Side-chain edits in a minibinder against RlmH

The target was the 23S rRNA (pseudouridine(1915)-N(3))-methyltransferase RlmH from Bacillota.

Target sequence: MKITIISETKIQNKYTKEAIKEYTKRLGAFAKVNHLITSNPEKDIPKNAYVIQIDENGESISSEELAQKIDNLAVHGHSHIVFLLETSSSISSDFSLAISQMDMDSDILSIVLYEQIYRAFTIIHNRTYHK

Starting binder sequence: GEEFKIKIIEDFGTFFYDQSNGLSEKDAEEFLEERKEALKNYDKDDKDEKEFFKSFVELLEKFAEKLKKNDPEAKEVVQEILKFIKDALQ

A model of the two together, with the target as the first chain:
């Protein structure tokens, strides 16, 4: 499974960078994670990727529901998931996800997104041990 | 240290995300009790880290109290916590 986060702005905060680096390392057990900074996200979305737009008006789903969604995508042959973070909502996507219905700073939003991706994979992994 | 601040931010992020509506009394009380116990058992020699942790727990107490009273200001306390986290990231 490959995960790409696409955003239009570079993360400059030191602590946010360190958190993202740590989550990328932890996620290495489950997936190849890449963060792409681009001024033209629509052009740089990989072909055949399942595209999730991050939008406060998107669907609110639990950590367990997100884990189930990612697992279902893998079972149905999706090998690449793209998360659009802080991009135009006019960009076509397959699913719209709310991290929070409240206004969040971009640094906090980024950390929470990476943490929730990691949590989704730990839930998937733990389900294989739980019967 | 910064590692500790990141852990606190992660813990709050998970809690907040799972609530999608952001305001569960029981989950807020459990989260608060776990953090109060961790503060009580805090034994590192780091005054700044302990002070940061204490401030976070105080904001959680304010949140839990407002939520328990079904006070609409509970949502405003969430904004205070987010500002506290944002300031800590600077």
């Amino acid at each position: 499974m490959k995960i790409t986060i696409i955003s239009e702005t570079k993360i400059q905060n030191k602590y946010t960078k360190e958190a993202i680096k740590e989550y990328t390392k932890r996620l290495g057990a489950f997936a190849k994670v890449n963060h792409l900074i681009t001024s033209n996200p629509e052009k740089d979305i990989p072909k055949n990727a399942y595209v999730i737009q991050i939008d406060e008006n998107g669907e609110s789903i639990s950590s367990e529901e997100l884990a189930q969604k990612i697992d279902n995508l893998a079972v149905h042959g999706h090998s690449h998931i793209v998360f659009l973070l802080e991009t135009s909502s006019s960009i076509s996507s397959d699913f719209s996800l709310a991290i929070s219905q409240m206004d969040m700073d971009s640094d906090i939003l980024s950390i929470v997104l990476y943490e929730q991706i990691y949590r989704a994979f730990t839930i998937i992994h733990n389900r294989t041990y739980h019967k | 240290g910064e590692e500790f601040k990141i852990k606190i931010i992660e813990d709050f992020g998970t809690f907040f995300y799972d609530q999608s509506n952001g305001l569960s009394e029981k989950d807020a009380e459990e989260f608060l009790e776990e953090r109060k116990e961790a503060l009580k058992n805090y034994d590192k020699d780091d005054k700044d880290e302990k002070e940061f942790f204490k401030s976070f727990v105080e904001l959680l107490e304010k949140f839990a109290e407002k939520l328990k009273k079904n006070d609409p200001e509970a949502k405003e306390v969430v904004q205070e916590i987010l500002k506290f986290i944002k300031d800590a990231l600077q």

All structures and binding changes came from a computational model's assessment of each variant's interface, and none was measured.

1. Where E2L was made, predicted affinity was preserved. The binder's Glu2, in helix 1, had rested against target Tyr15. Leucine kept that contact and reached target Glu18, but binder Ile6 lost contact with target Tyr15, as did binder Leu82 with target Met104. These changes may have offset each other, and the starting design remained the baseline.

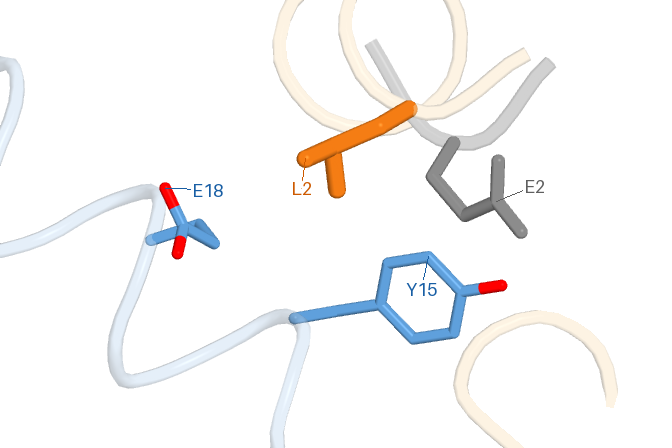
E2L beside target Tyr15 and Glu18, with the old side chain gray, the new one orange and target residues blue. Each close-up shows one of several predicted models, with close polar atoms joined by dashes; some don't hold up in repeat predictions, and the text doesn't count them.

2. When E2G and E10V were applied, predicted binding rose sharply. Glycine largely withdrew from target Tyr15. Further along helix 1, valine gave up the glutamate's hydrogen bond to target Tyr23 but lay against both that ring and target Glu115. Removing a negative charge near Glu115 may have relieved repulsion, although neither edit was tested alone. Both were carried into the new baseline.

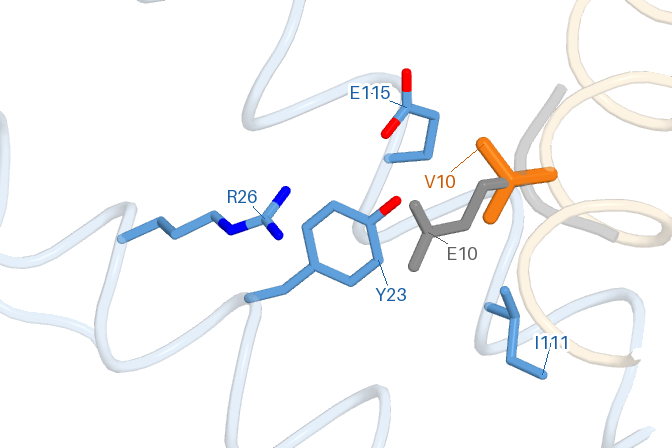
E10V among target Tyr23, Arg26, Ile111 and Glu115.

3. The I6W variant was predicted to bind far less strongly than the baseline. Binder Ile6 had fitted against Tyr15 and Ala19 on a target helix. Tryptophan kept Ala19 but traded Tyr15 for target Glu22 and Tyr23, suggesting that its large ring could not occupy the same niche. The edit was dropped.

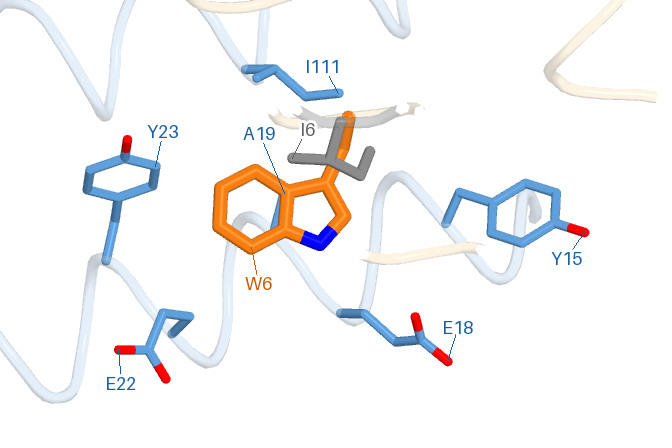
I6W near target Tyr15, Ala19, Glu22 and Tyr23.

4. Where I9L and V78F were made, computed affinity slipped. Binder Leu9 touched target Ile108 as well as Ile111, and binder Phe78, in helix 4, reached target Met104 as well as Met102. Elsewhere, binder Gln79 gained a hydrogen bond to the backbone of target Asp103, and binder Leu82 replaced Ile85 against target Ile108. These mostly added contacts did not explain the decline, and the baseline stood.

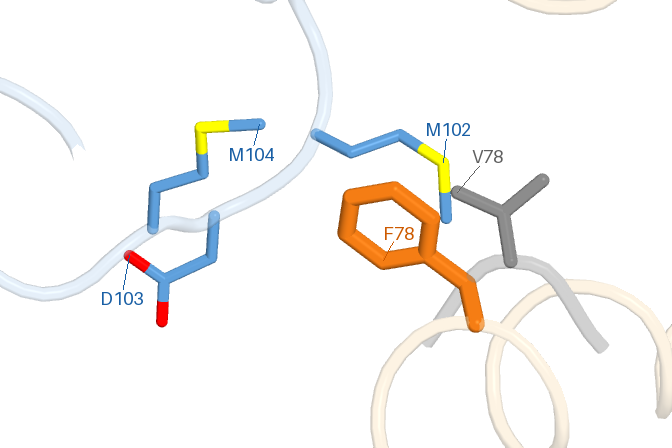
V78F beside target Met102, Asp103 and Met104.

5. When G2F and G13V were applied, modelled binding fell steeply. The two binder glycines had only grazed target Tyr15 and Val112, respectively, and the variant could not be placed reliably on the target. A branched side chain at position 13 may have obstructed the close approach of helix 1, but the edits were not separated. Neither was kept.

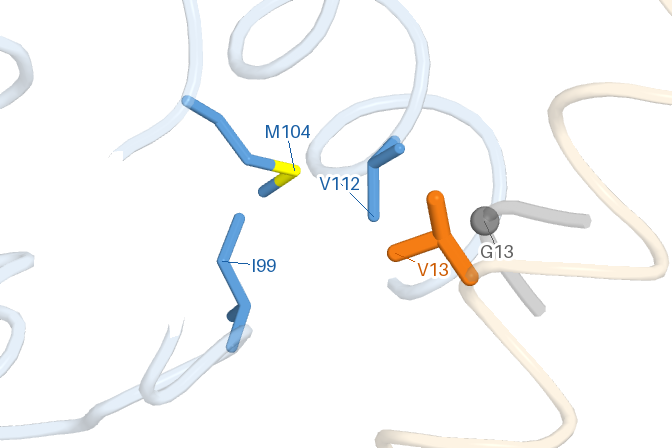
G13V near target Ile99, Met104 and Val112.

6. The variant with F16V and L82K appeared, in the prediction, to bind much more weakly than the baseline. Valine still met target Ser100, Met102 and Met104, though with a smaller side chain. Lysine hydrogen-bonded to the backbone of target Asp103, but brought a charge where leucine had skirted the target's nonpolar Met104 and Ile108. Either change could have been costly, and a new salt bridge from binder Asp18 to target Arg119 evidently did not compensate. Both edits were discarded.

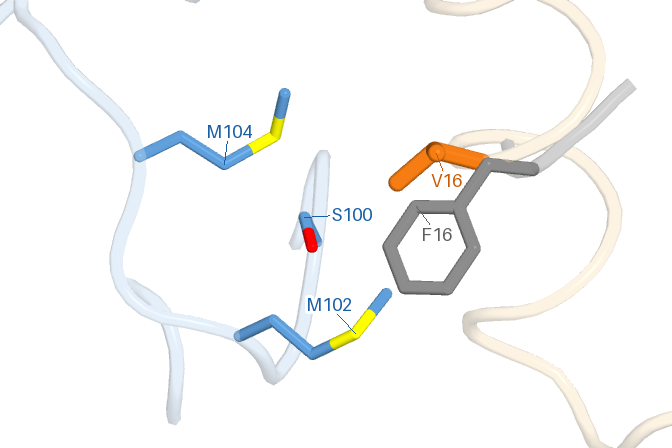
F16V beside target Ser100, Met102 and Met104.

7. Where Y17I and K86H were made, predicted affinity dropped greatly. Binder Tyr17 had hydrogen-bonded to the backbone of target Ile61 while nestling among target Ile61, Ser62, Ile99 and Gln116. Isoleucine, shorter and without a hydroxyl, touched target Ile99, Val112 and Gln116 but lost Ile61 and Ser62. Histidine replaced the lysine's salt bridge to target Asp105 with a hydrogen bond. Either loss may have mattered, and the baseline was retained.

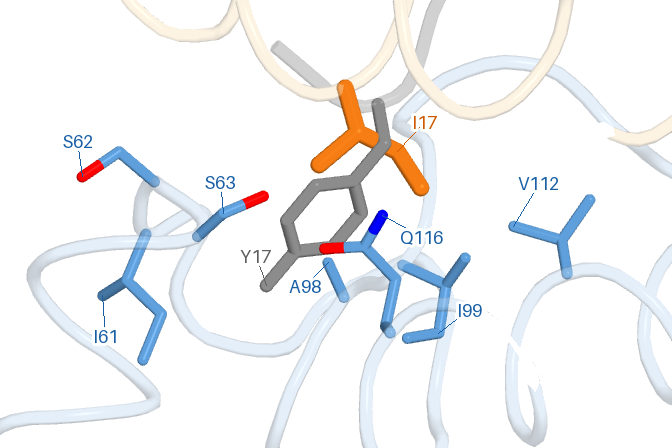
Y17I among target Ile61, Ser62, Ile99, Val112 and Gln116.

8. With I6Y and L89S applied, computed binding went far down, and no dependable bound arrangement emerged. In the baseline, binder Ile6 and Leu89 both leaned on target Tyr15, and the Leu89 backbone hydrogen-bonded to target Asn13. Enlarging one side chain while making the other small and polar may have spoiled the nonpolar fit around Tyr15. The pair was set aside.

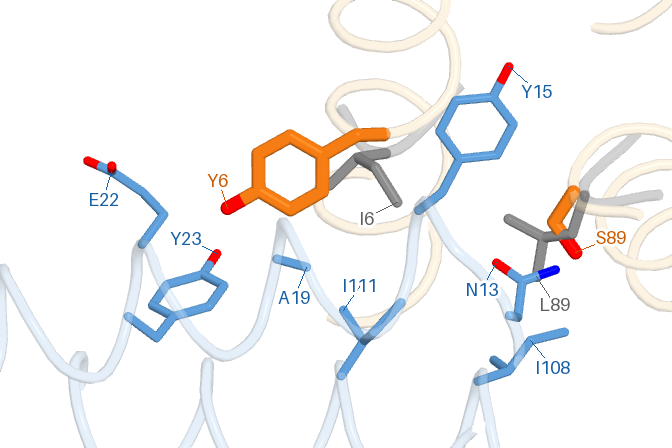
L89S and I6Y near target Asn13, Tyr15, Ala19 and Tyr23.

9. The variant with Y17F and D18L was expected to bind far less strongly than the baseline, and its position on the target was uncertain. The edits removed the hydroxyl that bonded to the backbone of target Ile61 and the carboxylate that bonded to target Ser63. This patch probably needed at least one of those polar partners. Neither edit was carried forward.

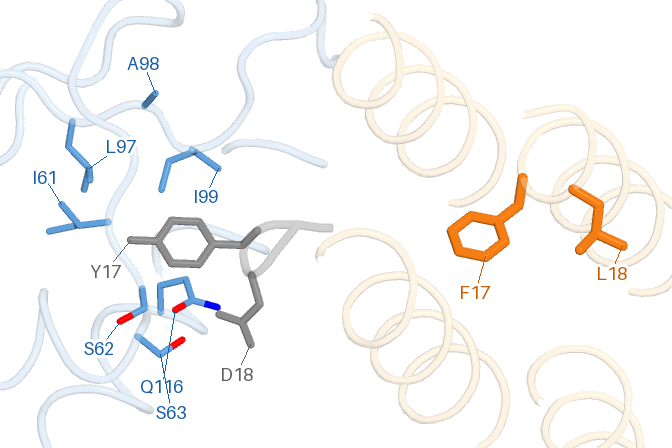
Y17F and D18L, laid onto the baseline's pose, near target Ile61, Ser62, Ser63 and Gln116.

10. Where G2A and Y17I were made, modelled affinity fell heavily, with no trustworthy complex to inspect. Alanine added only a methyl group near target Tyr15, whereas isoleucine again removed the tyrosine's ring and hydroxyl. The parallel with trial 7 pointed toward Y17I without isolating it. The baseline was unchanged.

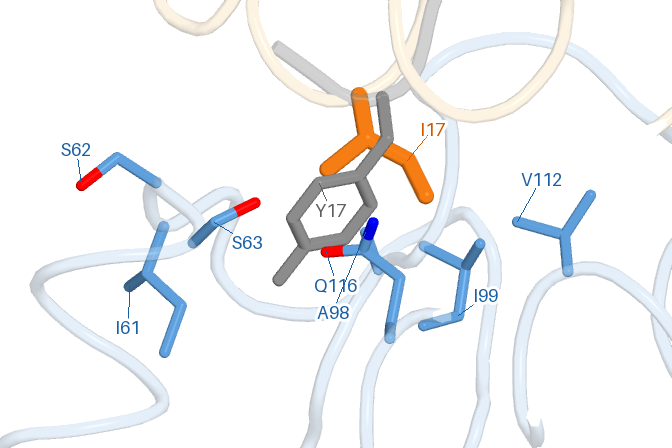
Y17I with target Ile61, Ser62, Ile99 and Gln116.

11. When S20R was applied, predicted binding went down. Ser20, in a binder loop, had only brushed target Ser60 and Gln101. Arginine stretched along target Ser60, Ile61 and Ser62 and made a backbone hydrogen bond to Gln101, but binder Asp18 lost its hydrogen bond to target Ser63. That loss may have outweighed the gains, and serine was retained.

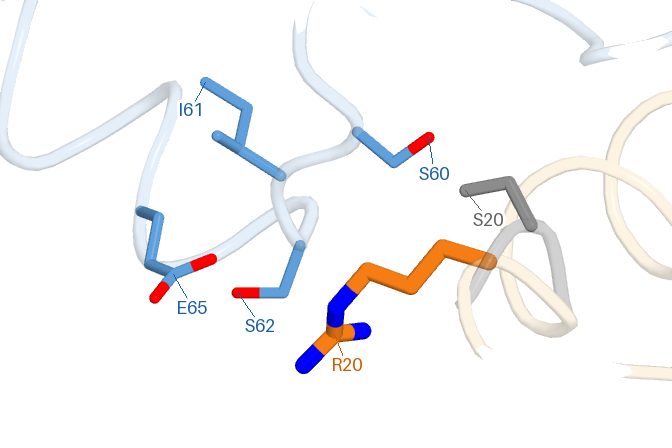
S20R beside target Ser60, Ile61, Ser62 and Glu65.

12. The variant with G13Y and Y17V was computed to bind much less strongly than the baseline and had no well-defined placement. It put a large ring where glycine had skimmed target Val112 and removed the hydroxyl that reached target Ile61. Crowding and lost anchoring were both plausible causes, and both edits were dropped.

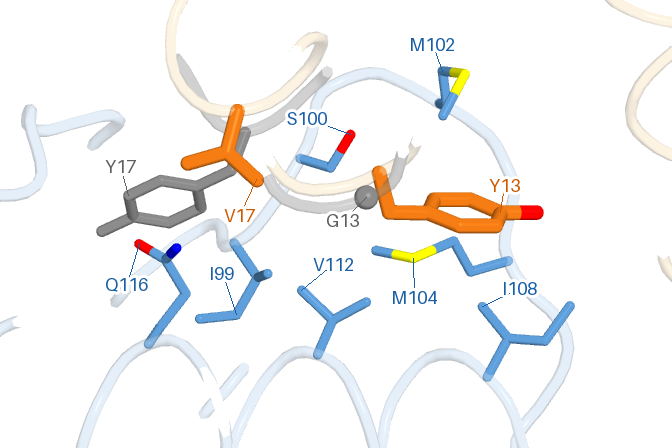
Y17V and G13Y among target Ile99, Met104, Val112 and Gln116.

13. Where G13M was made, predicted affinity plunged, and the binder could not be positioned with confidence. This single edit isolated position 13. Together with the valine and tyrosine variants, it suggested that helix 1 had little room for a side chain opposite target Val112, even a flexible, nonpolar one. Glycine stayed.

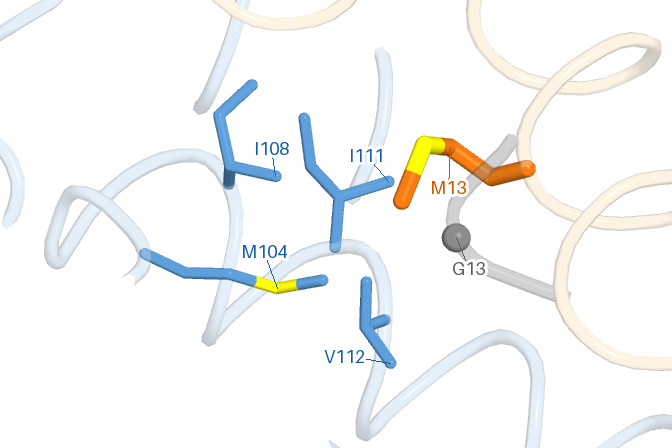
G13M near target Met104, Ile108, Ile111 and Val112.

14. When Y17T and K86N were applied, expected binding decreased sharply, leaving the bound structure uncertain. Threonine had a hydroxyl but was probably too short to reach the backbone of target Ile61, and neutral asparagine could not form a salt bridge with target Asp105. Their separate costs were unknown, and neither was kept.

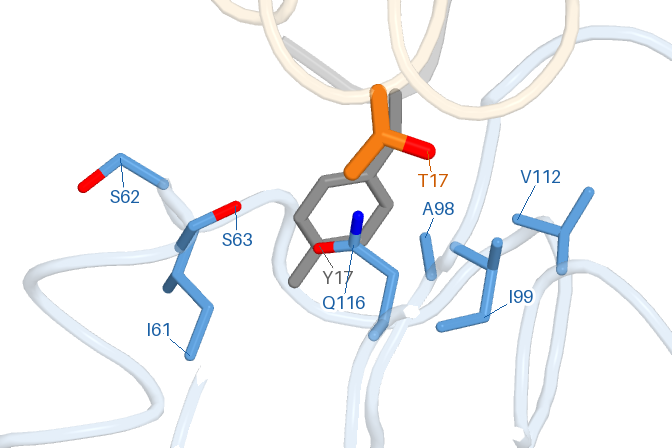
Y17T among target Ile61, Ser62, Ile99 and Gln116.

15. The I85L variant was predicted to bind more strongly than the baseline. The isoleucine, in helix 4, had sat against target Ile108, which leucine only grazed, and binder Val10 lost contact with target Tyr23. The contacts did not explain the gain, although leucine's greater preference for helices might have contributed. I85L joined E2G and E10V in the baseline.

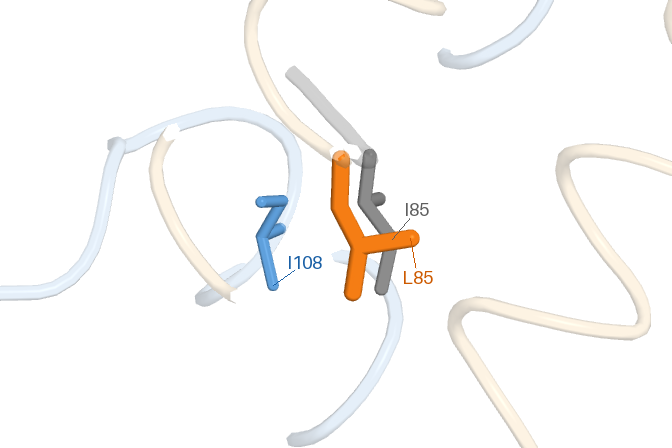
I85L beside target Ile108.

16. Where T14Y and L89V were made, computed affinity declined steeply, and no reliable complex was obtained. Binder Thr14 had lightly touched target Glu115, Gln116 and Arg119, where tyrosine may have been too bulky. Valine, less suited to helices than leucine, might have disturbed the backbone hydrogen bond from binder position 89 to target Asn13. The baseline held.

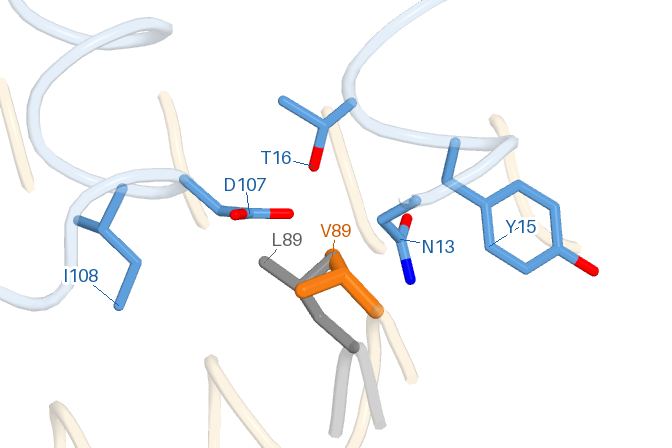
L89V near target Asn13, Tyr15, Thr16 and Ile108.

17. When K75A was applied, predicted binding fell greatly, and the binder's placement became doubtful. Binder Lys75, in helix 4, had lain against target Met102. Lysine's long hydrocarbon stem can cover a methionine as alanine cannot, although this contact alone did not readily explain so large a loss. Lysine was retained.

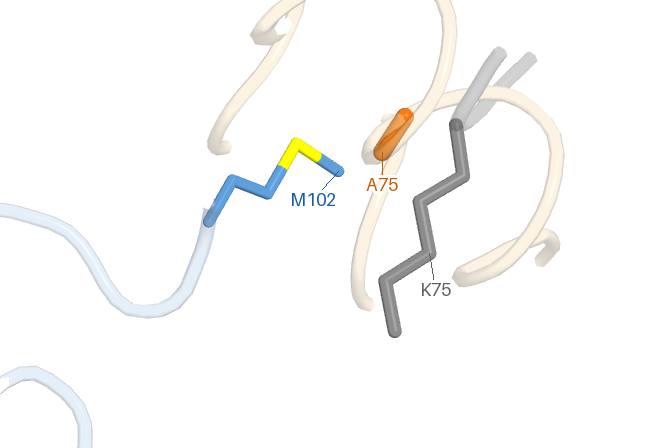
K75A, laid onto the baseline's pose, beside target Met102.

The best design overall came from trial 15 and carried E2G, E10V and I85L. It had a confidently modelled interface and was predicted to bind far more strongly than the start.

Final binder sequence: GGEFKIKIIVDFGTFFYDQSNGLSEKDAEEFLEERKEALKNYDKDDKDEKEFFKSFVELLEKFAEKLKKNDPEAKEVVQEILKFLKDALQ

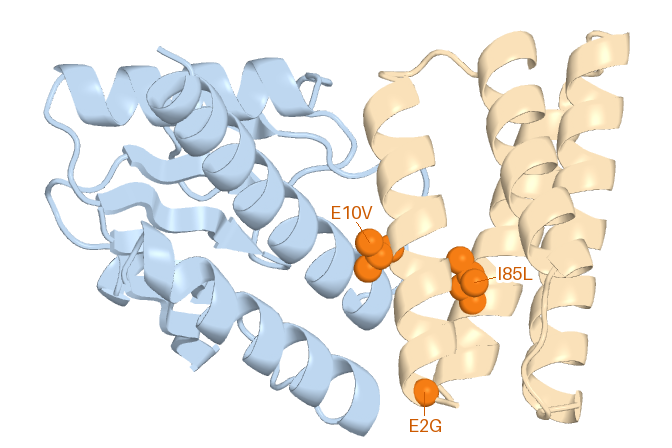
The final complex, with the target pale blue, the binder pale orange and side chains that differ from the start as orange spheres.

Against this target, the predictions favored modest nonpolar side chains along binder helix 1: Ile6 against target Tyr15 and Ala19, Ile9 against target Ile108 and Ile111, and Val10, tested alongside Gly2, in place of an acid beside target Glu115. Further along the binder, they favored Gly13 for close approach, Phe16 against target Ser100 and Met102, and Tyr17 and Asp18 as hydrogen-bond partners for the target's Ile61 backbone and Ser63. The evidence for binder positions 9 and 16 to 18 came from paired edits.

In binder helix 4, the favored arrangement set Lys75, Val78 and Gln79 around target Met102, leucine at position 85, Lys86 beside target Asp105, and the Leu89 backbone bonded to target Asn13. The predictions disfavored added bulk at binder positions 6 and 13, arginine at 20, alanine at 75, and every variant that replaced Tyr17. Extra contacts alone were a poor guide to stronger predicted binding.